# Reshaping a nanobody against a Veillonella GIY-YIG protein

The target is a small GIY-YIG domain-containing protein from Veillonella. The site spans a stretch of beta strand and the helices that follow it, where hydrophobic side chains lie among charged ones.

Target sequence: MSQFYTYMVECADGSLYTGWTVDLKQRVAAHNGEIPGGSKYTRTRRPVSLVWFTAFDRKQDAQSMEYQVKRMPREQKRALVAAFAKANPTLIDDILQGV

Starting nanobody (VHH): EVQLVESGGGLVQPGRSLTLSCAASGFTFSSSLTTWYRQAPGKQRELVAFIAVDTSNYADSVKGRFTISRDNAKNSIYLQMNSLRPEDTALYYCAASVRIRRSVGKAPGYWGQGTQVTVSS

Co-folded model of the target and the binder:
Amino acid sequence: MSQFYTYMVECADGSLYTGWTVDLKQRVAAHNGEIPGGSKYTRTRRPVSLVWFTAFDRKQDAQSMEYQVKRMPREQKRALVAAFAKANPTLIDDILQGV
Amino acid sequence: EVQLVESGGGLVQPGRSLTLSCAASGFTFSSSLTTWYRQAPGKQRELVAFIAVDTSNYADSVKGRFTISRDNAKNSIYLQMNSLRPEDTALYYCAASVRIRRSVGKAPGYWGQGTQVTVSS
Repeated sequence: MSQFYTYMVECADGSLYTGWTVDLKQRVAAHNGEIPGGSKYTRTRRPVSLVWFTAFDRKQDAQSMEYQVKRMPREQKRALVAAFAKANPTLIDDILQGV
Repeated sequence: EVQLVESGGGLVQPGRSLTLSCAASGFTFSSSLTTWYRQAPGKQRELVAFIAVDTSNYADSVKGRFTISRDNAKNSIYLQMNSLRPEDTALYYCAASVRIRRSVGKAPGYWGQGTQVTVSS
């Protein structure tokens, strides 16, 4: 069963980029230019770091969450990132190391 | 086992209020992102509201009428729905993102069975 993710990366200038993907590790690598498929926004703001995600079993739900998160004020996005890091201190590293 | 149970739905007249509840077992809401969705017959499921820590967000169609809240002591999420309209008629679901040891390598989403809200005269 496929997993679909809504995520945020923090760019080098401190800004946040929101997207969705089926593979967090590959998507972050693409944003950093390690493989093809990044975005115009992140291309000029590398390096980027994965800072938040949530998972769904349906693509439509990940896209719906992406739409809502993308529209949030910066302060609210930062609150999501902070709460995620507090609740899941090793999860980002686990995902990016392939565990 | 993670379970989410929605309750509080019913048949109400337009302009009235309802409070929906979502009770969790097998995990805690306190640091989770928790979302209310709704699905009307023949329509796609749509996001209604979500809450994480002190941050809440609402779909434009319900902003100002609905309030999401969390009660950590009861491990429950609530949706207070005021000034209900016929277009609010839908099956309402709560959903949570949570990591569980048995799902290593996967960040699962959990969904309840839904509670029906019908707004009709």

Numbering runs sequentially along each chain, without an antibody scheme. At the start, binder Leu33, Leu47 and Phe50 gather around target Met65, while the binder's framework Arg45 and Asp60 form salt bridges with target Asp61 and Arg71, respectively. All structures and binding effects here are computed, and none has been tested experimentally. Each step mutates the running best nanobody.

## Step 1

Glycine 105 in CDR3, which has no lasting contact with the target, goes to tryptophan. Predicted binding is stronger, and this becomes the running best. Trp105 lies against target Leu91 and makes a backbone hydrogen bond to target Gln3, while binder Phe50 and Thr55 reach target Leu80. The indole probably covers hydrophobic surface that glycine leaves open.

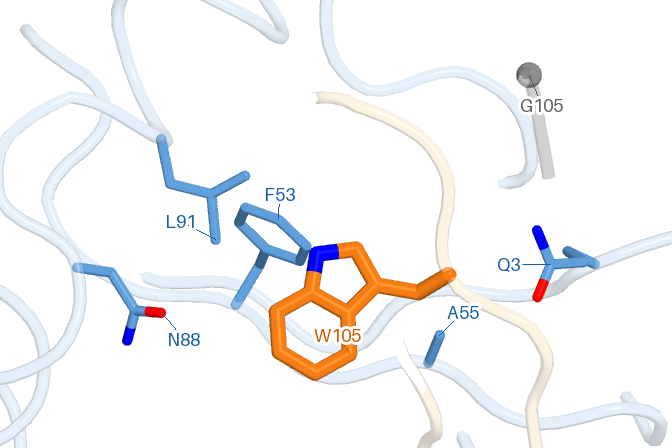
Glycine 105 to tryptophan, with the old residue gray, the new one orange, and target residues including Gln3 and Leu91 blue. These views use one predicted model apiece and draw its polar contacts as dashes; the text follows the consensus of the predictions, so the two can differ.

## Step 2

Phenylalanine 50 in CDR2 and alanine 107 in CDR3 both become tyrosine. The first rests on target Met65 and Leu80, the second on target Phe56. The pair is computed to be strongly unfavorable and is dropped. No reliable pose emerges, though burying a hydroxyl at position 50 is a plausible cost.

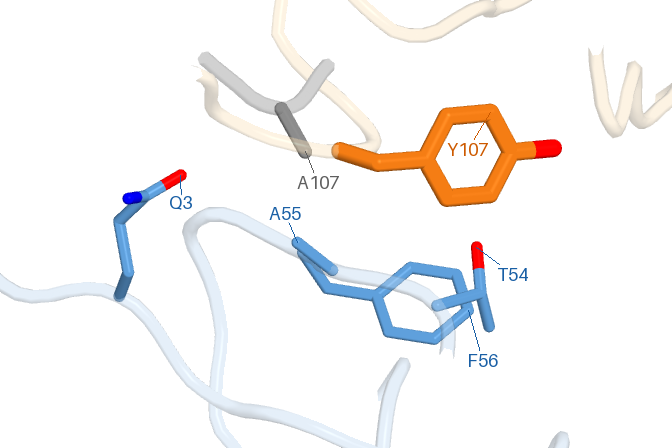
Alanine 107 to tyrosine, with target Gln3, Ala55 and Phe56.

## Step 3

The mutations are alanine 52 to isoleucine in CDR2 and valine 104 to asparagine in CDR3. Ala52 grazes target Leu80, and Val104 has no regular partner. The modelled interaction gets weaker, so neither stays. Ile52 reaches target Ala83, but other contacts go, including binder Thr55 with target Leu80. Asn104 remains free, so the branched isoleucine may be shifting the fit.

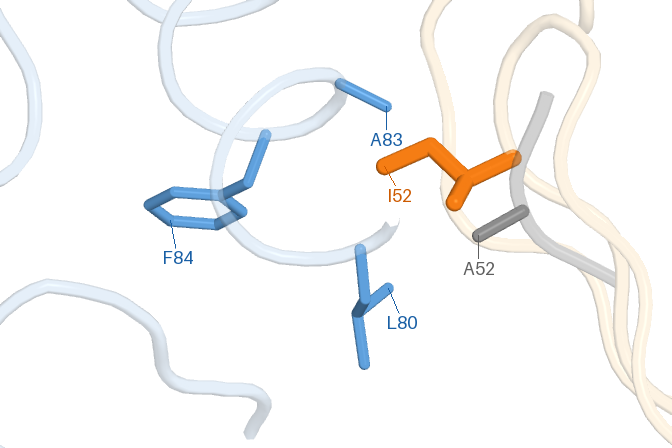
Alanine 52 to isoleucine, with target Leu80, Ala83 and Phe84.

## Step 4

Phenylalanine 50 goes to histidine, and serine 103 in CDR3 to phenylalanine. Phe50 contacts target Met65 and Leu80; Ser103 touches target Asp94 and hydrogen-bonds to the backbone of target Val99. This variant is predicted to bind much more weakly and is set aside. It cannot be placed with confidence; either a polar ring at 50 or bulk at 103 could be responsible.

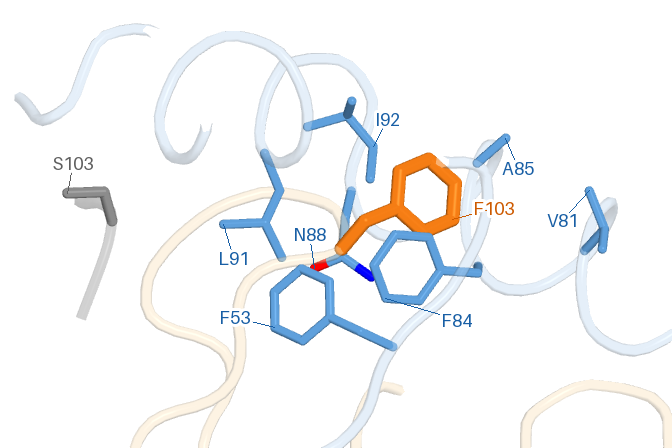
Serine 103 to phenylalanine, with target Phe84, Asn88 and Leu91.

## Step 5

Phenylalanine 50, against target Met65 and Leu80, changes alone to leucine. Predicted binding is essentially unchanged, and the running best keeps phenylalanine. Leu50 holds Met65 but loses Leu80. Elsewhere, new hydrogen bonds appear as binder Arg45 lets go of target Asp57 and Arg58. A fairly large hydrophobe seems sufficient here, even without a ring.

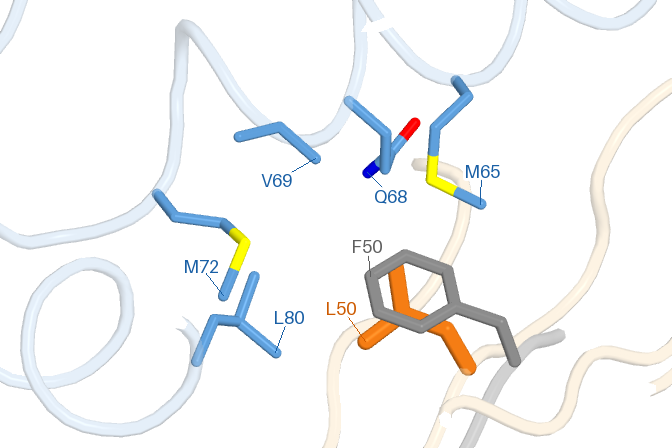
Phenylalanine 50 to leucine, with target Met65, Val69 and Leu80.

## Step 6

In CDR3, arginine 102 goes to tyrosine and alanine 107 to lysine. Arg102 forms a salt bridge with target Asp94, and Ala107 touches target Phe56. The combination is computed to be unfavorable and is discarded. Tyr102 only brushes target Leu91 and Asp94, and Lys107 finds no stable partner. Both mutations give up contacts, so both may contribute.

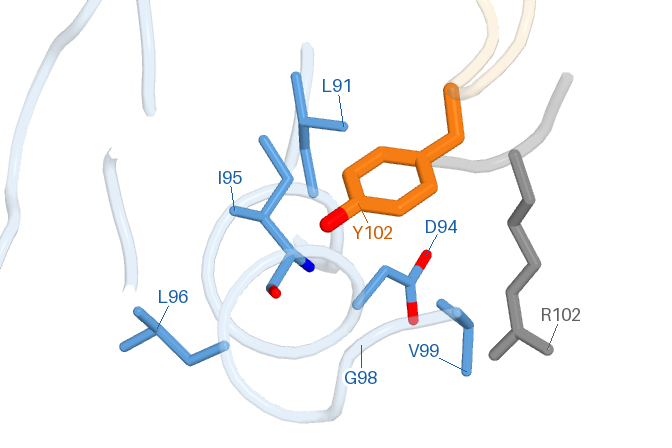
Arginine 102 to tyrosine, with target Leu91 and Asp94.

## Step 7

Threonine 55 in CDR2, which leans on target Leu80, becomes glutamate. The modelled interaction weakens, and threonine stays. Glu55 makes no persistent contact, and binder Arg45 loses its salt bridges to target Asp57 and Asp61. A carboxylate is probably a poor match for the nonpolar surface around Leu80.

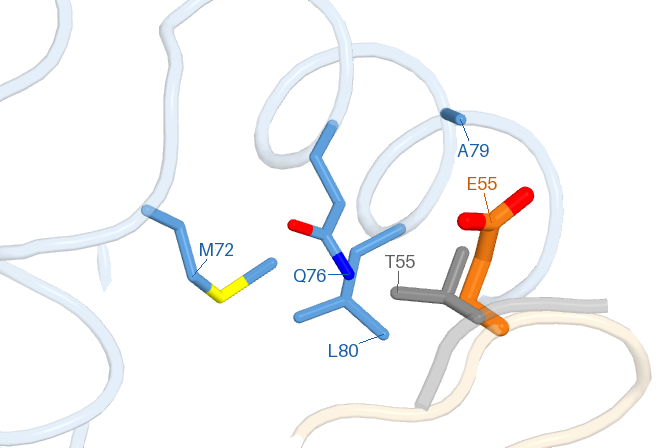
Threonine 55 to glutamate, with target Gln76, Ala79 and Leu80.

## Step 8

Next come phenylalanine 50 to valine and alanine 107 to arginine. The old ring meets target Met65 and Leu80, the old methyl target Phe56. Predicted binding is far weaker, and the running best stands. There is no trustworthy pose to inspect. Valine may be too short, or arginine unsuited to its nonpolar surroundings.

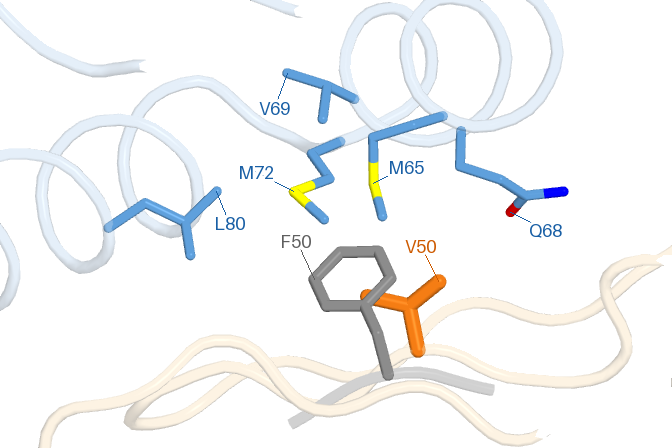
Phenylalanine 50 to valine, with target Met65, Val69 and Leu80.

## Step 9

Asparagine 57 in CDR2 goes to lysine, and serine 97 in CDR3 to methionine. Asn57 skims target Gln68, Met72 and Gln76, while Ser97 hydrogen-bonds to the backbone of target Ala55. The modelled interaction gets much weaker, and both are dropped. The pose is unresolved, but methionine lacks the hydroxyl for that bond and might crowd the strand.

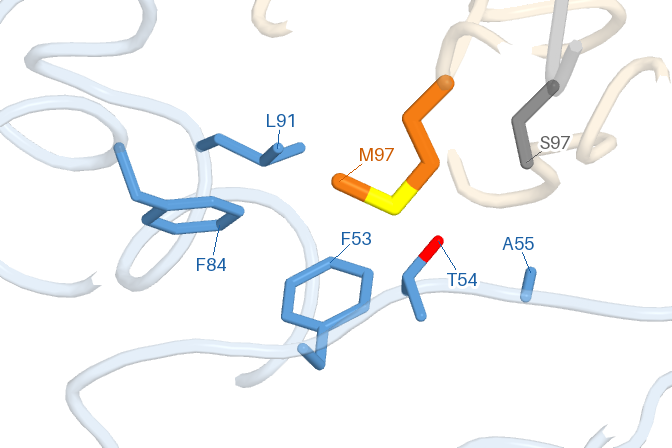
Serine 97 to methionine, with target Phe53, Thr54 and Ala55.

## Step 10

This step pairs threonine 55 to arginine with serine 103 to glutamate. Thr55 sits on target Leu80, and Ser103 engages target Asp94 and Val99. The result is computed to be very unfavorable and is not kept. With no dependable pose, the suspects are a charge beside Leu80 and repulsion from Asp94.

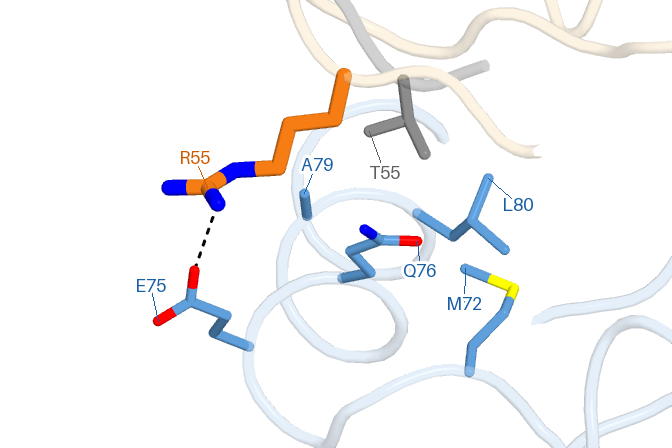
Threonine 55 to arginine, with target Gln76, Ala79 and Leu80.

## Step 11

Serine 103, touching target Asp94 and bonded to the backbone of target Val99, changes alone to tyrosine. The variant is predicted to bind more weakly, so serine remains. Tyr103 lies against Val99 but loses the hydrogen bond and the Asp94 contact, which the ring apparently does not repay.

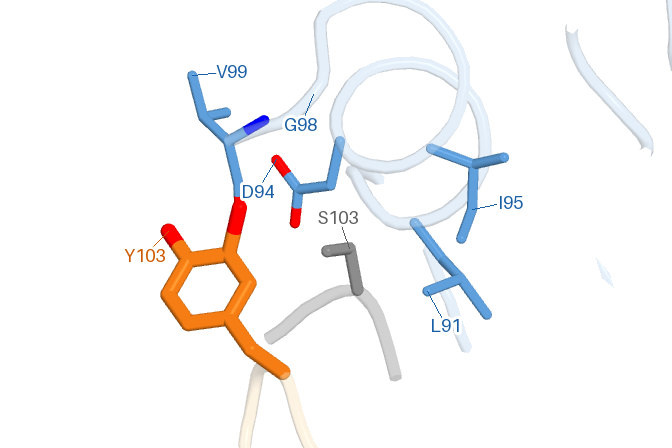
Serine 103 to tyrosine, with target Asp94 and Val99.

## Step 12

Threonine 55, on target Leu80, goes to valine, and serine 97, bonded to the backbone of target Ala55, goes to threonine. The modelled interaction gets stronger, and both join the running best. Val55 covers target Ala79 as well as Leu80, although binder Phe50 leaves Leu80. Thr97 only grazes target Thr54 and Ala55. Replacing a hydroxyl with a methyl at 55 plausibly helps, but the mutations are not tested separately.

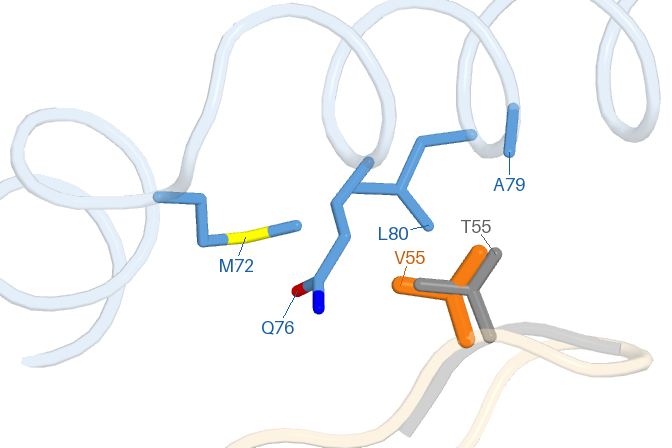
Threonine 55 to valine, with target Ala79 and Leu80.

## Step 13

Phenylalanine 50, now against target Met65 and Val69, goes to tyrosine on its own. Predicted binding is much weaker, and phenylalanine is retained. One added hydroxyl leaves the complex without a convincing pose, probably because it would be buried without a partner. This mutation could by itself account for step 2.

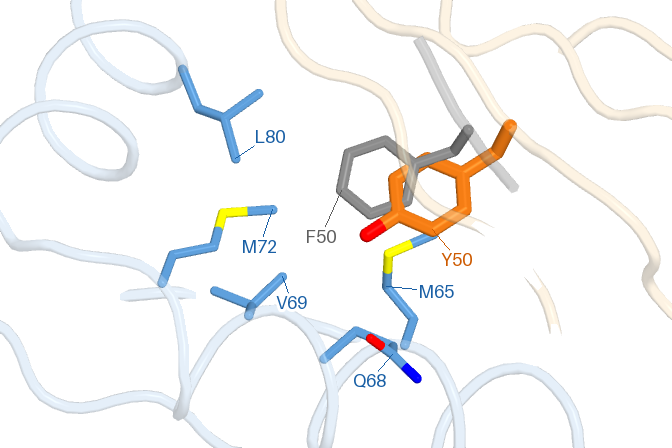
Phenylalanine 50 to tyrosine, with target Met65, Val69 and Leu80.

## Step 14

Alanine 52 and, in CDR3, glycine 109 both become glutamine. Ala52 lightly touches target Leu80, and Gly109 has no settled contact. The pair is computed to be favorable and is carried forward. Binder Gln52 hydrogen-bonds to target Trp52 and lies along target Leu80. Gln109 meets target Phe56 and bonds to the backbone of target Asp57. Together these seem to outweigh losses elsewhere, including binder Arg45's salt bridge to Asp57.

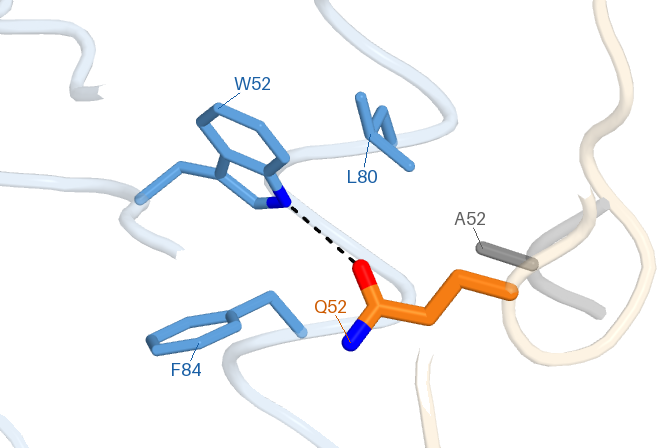
Alanine 52 to glutamine, with target Trp52, Leu80 and Phe84.

## Step 15

In CDR3, isoleucine 100 goes to valine and alanine 107 to phenylalanine. Ile100 has no consistent partner, while Ala107 now makes a backbone hydrogen bond to target Gln3. This design is predicted to bind more tightly and becomes the running best. Phe107 keeps that bond and settles among target Phe53, Ala55, Leu91 and Ile95, and binder Trp105 gains a hydrogen bond to target Asp94. Filling this hydrophobic patch is a likely explanation, though Val100, still out of contact, could act indirectly.

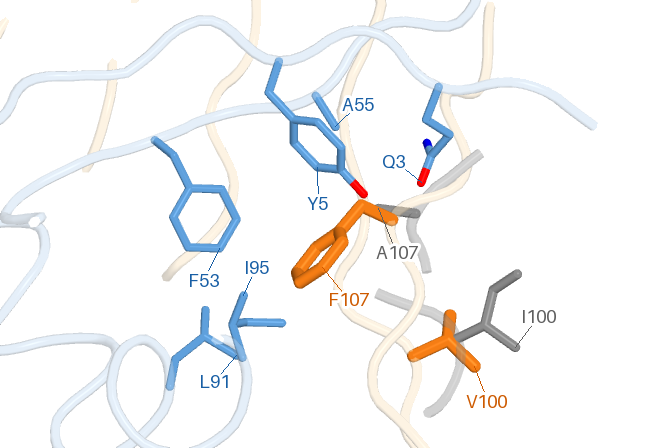
Alanine 107 to phenylalanine and isoleucine 100 to valine, with target Phe53, Ala55, Leu91 and Ile95.

## Step 16

Threonine 97, which touches target Ala55 and bonds to its backbone, becomes histidine. The change is computed to be unfavorable, so threonine stays. His97 keeps the bond and adds target Thr54 and Phe56, but binder Leu33, Leu47 and Trp105 lose target Met65, Ser64 and Leu91, respectively. The larger ring may gain local contacts at the expense of the wider fit.

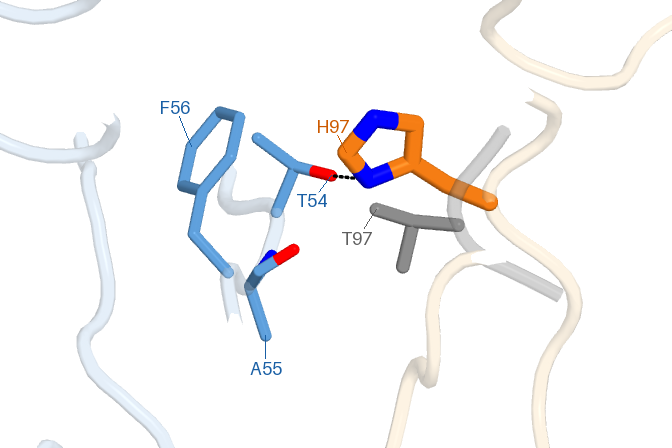
Threonine 97 to histidine, with target Thr54, Ala55 and Phe56.

## Step 17

Valine 55, covering target Ala79 and Leu80, goes to serine. Predicted binding is weaker, and valine is kept. Ser55 retains Leu80 but loses Ala79, suggesting that this helix face prefers valine's extra nonpolar surface to a hydroxyl.

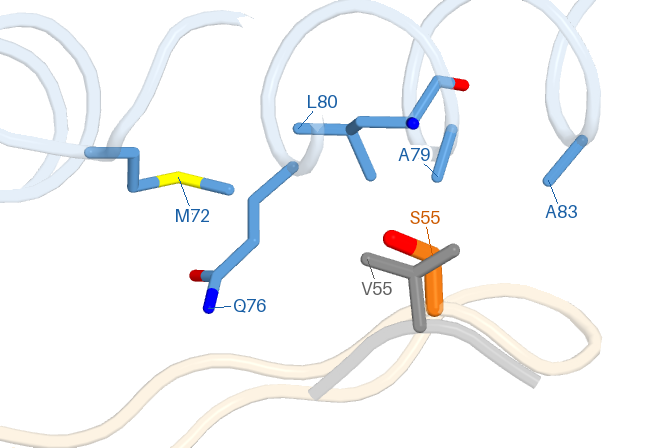
Valine 55 to serine, with target Ala79 and Leu80.

## Step 18

Leucine 33 in CDR1 goes to isoleucine, and tryptophan 105 to threonine. Leu33 touches target Thr54 and Met65; Trp105 spreads over target Leu91, Asp94 and Ile95. The modelled interaction gets weaker, and neither is adopted. Ile33 loses Met65, and Thr105 merely brushes target Gln3 and Tyr5. Lost hydrophobic contact at either position could explain it.

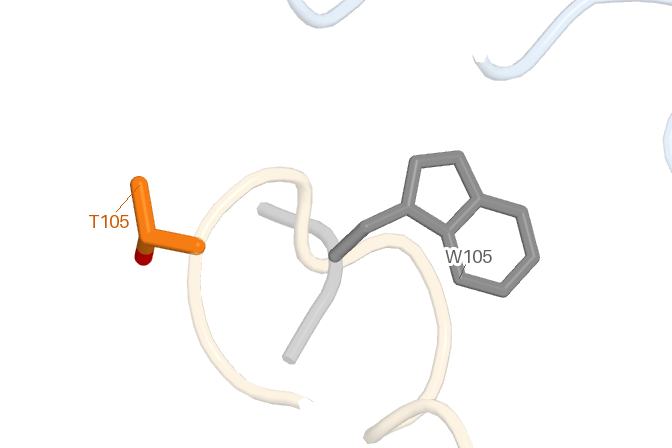
Tryptophan 105 to threonine in close-up.

## Step 19

Leucine 33, against target Thr54 and Met65, goes to serine, and serine 103, now just skimming target Val99, to glutamate. The variant is predicted to bind more weakly and is set aside. Ser33 hydrogen-bonds to Thr54 but gives up Met65, while Glu103 stays peripheral. Uncovering Met65 is a plausible cost, though the added charge may also matter.

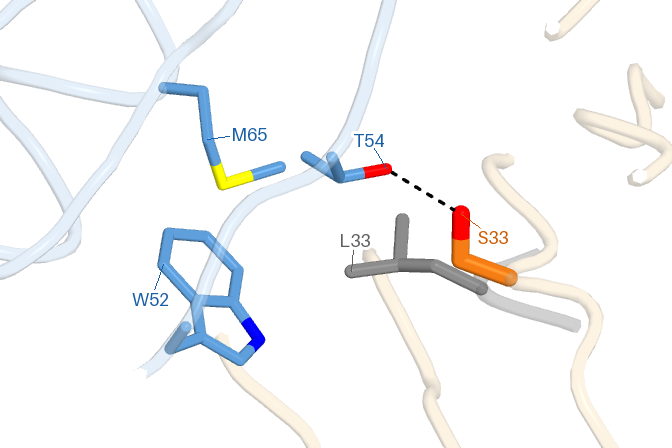
Leucine 33 to serine, with target Trp52, Thr54 and Met65.

## The final design

The overall best is the design from step 15, with a confidently modelled interface and far stronger predicted binding than the start. It carries Gln52, Val55, Thr97, Val100, Trp105, Phe107 and Gln109.

Final sequence: EVQLVESGGGLVQPGRSLTLSCAASGFTFSSSLTTWYRQAPGKQRELVAFIQVDVSNYADSVKGRFTISRDNAKNSIYLQMNSLRPEDTALYYCAATVRVRRSVWKFPQYWGQGTQVTVSS

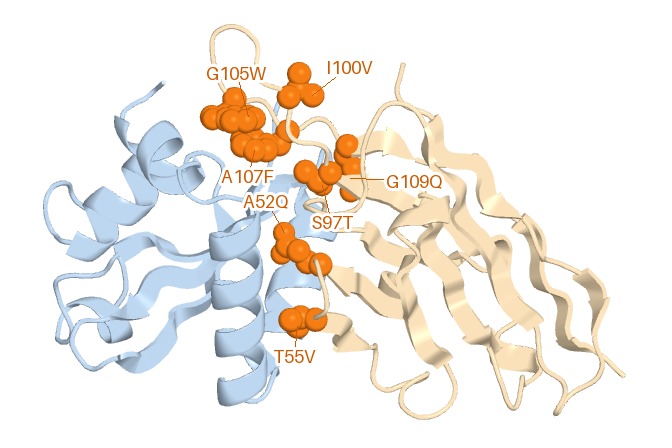
The final complex, with the target pale blue, the binder pale orange, and side chains that differ from the start as orange spheres.

## What this target wants from a binder

The predictions favor hydrophobic cover in three areas. Binder Leu33, Leu47 and Phe50 surround target Met65, with leucine an acceptable alternative at 50. A compact nonpolar residue at binder position 55 suits target Ala79 and Leu80. Large aromatics at binder positions 105 and 107 cover target Leu91 and Ile95.

Around these, the models favor serine or threonine at binder position 97 against the target strand, and glutamines at 52 and 109 that both touch nonpolar surface and form hydrogen bonds. Binder Arg45, Asp60 and Arg101 supply salt bridges to target Asp61, Arg71 and Asp94.

The clearest things to avoid in the binder, each predicted from a single mutation, are tyrosine at 50 or 103, glutamate or serine at 55, and histidine at 97. Paired mutations argue more tentatively against histidine or valine at 50, a positive charge at 107, and giving up Leu33, Arg102 or Trp105.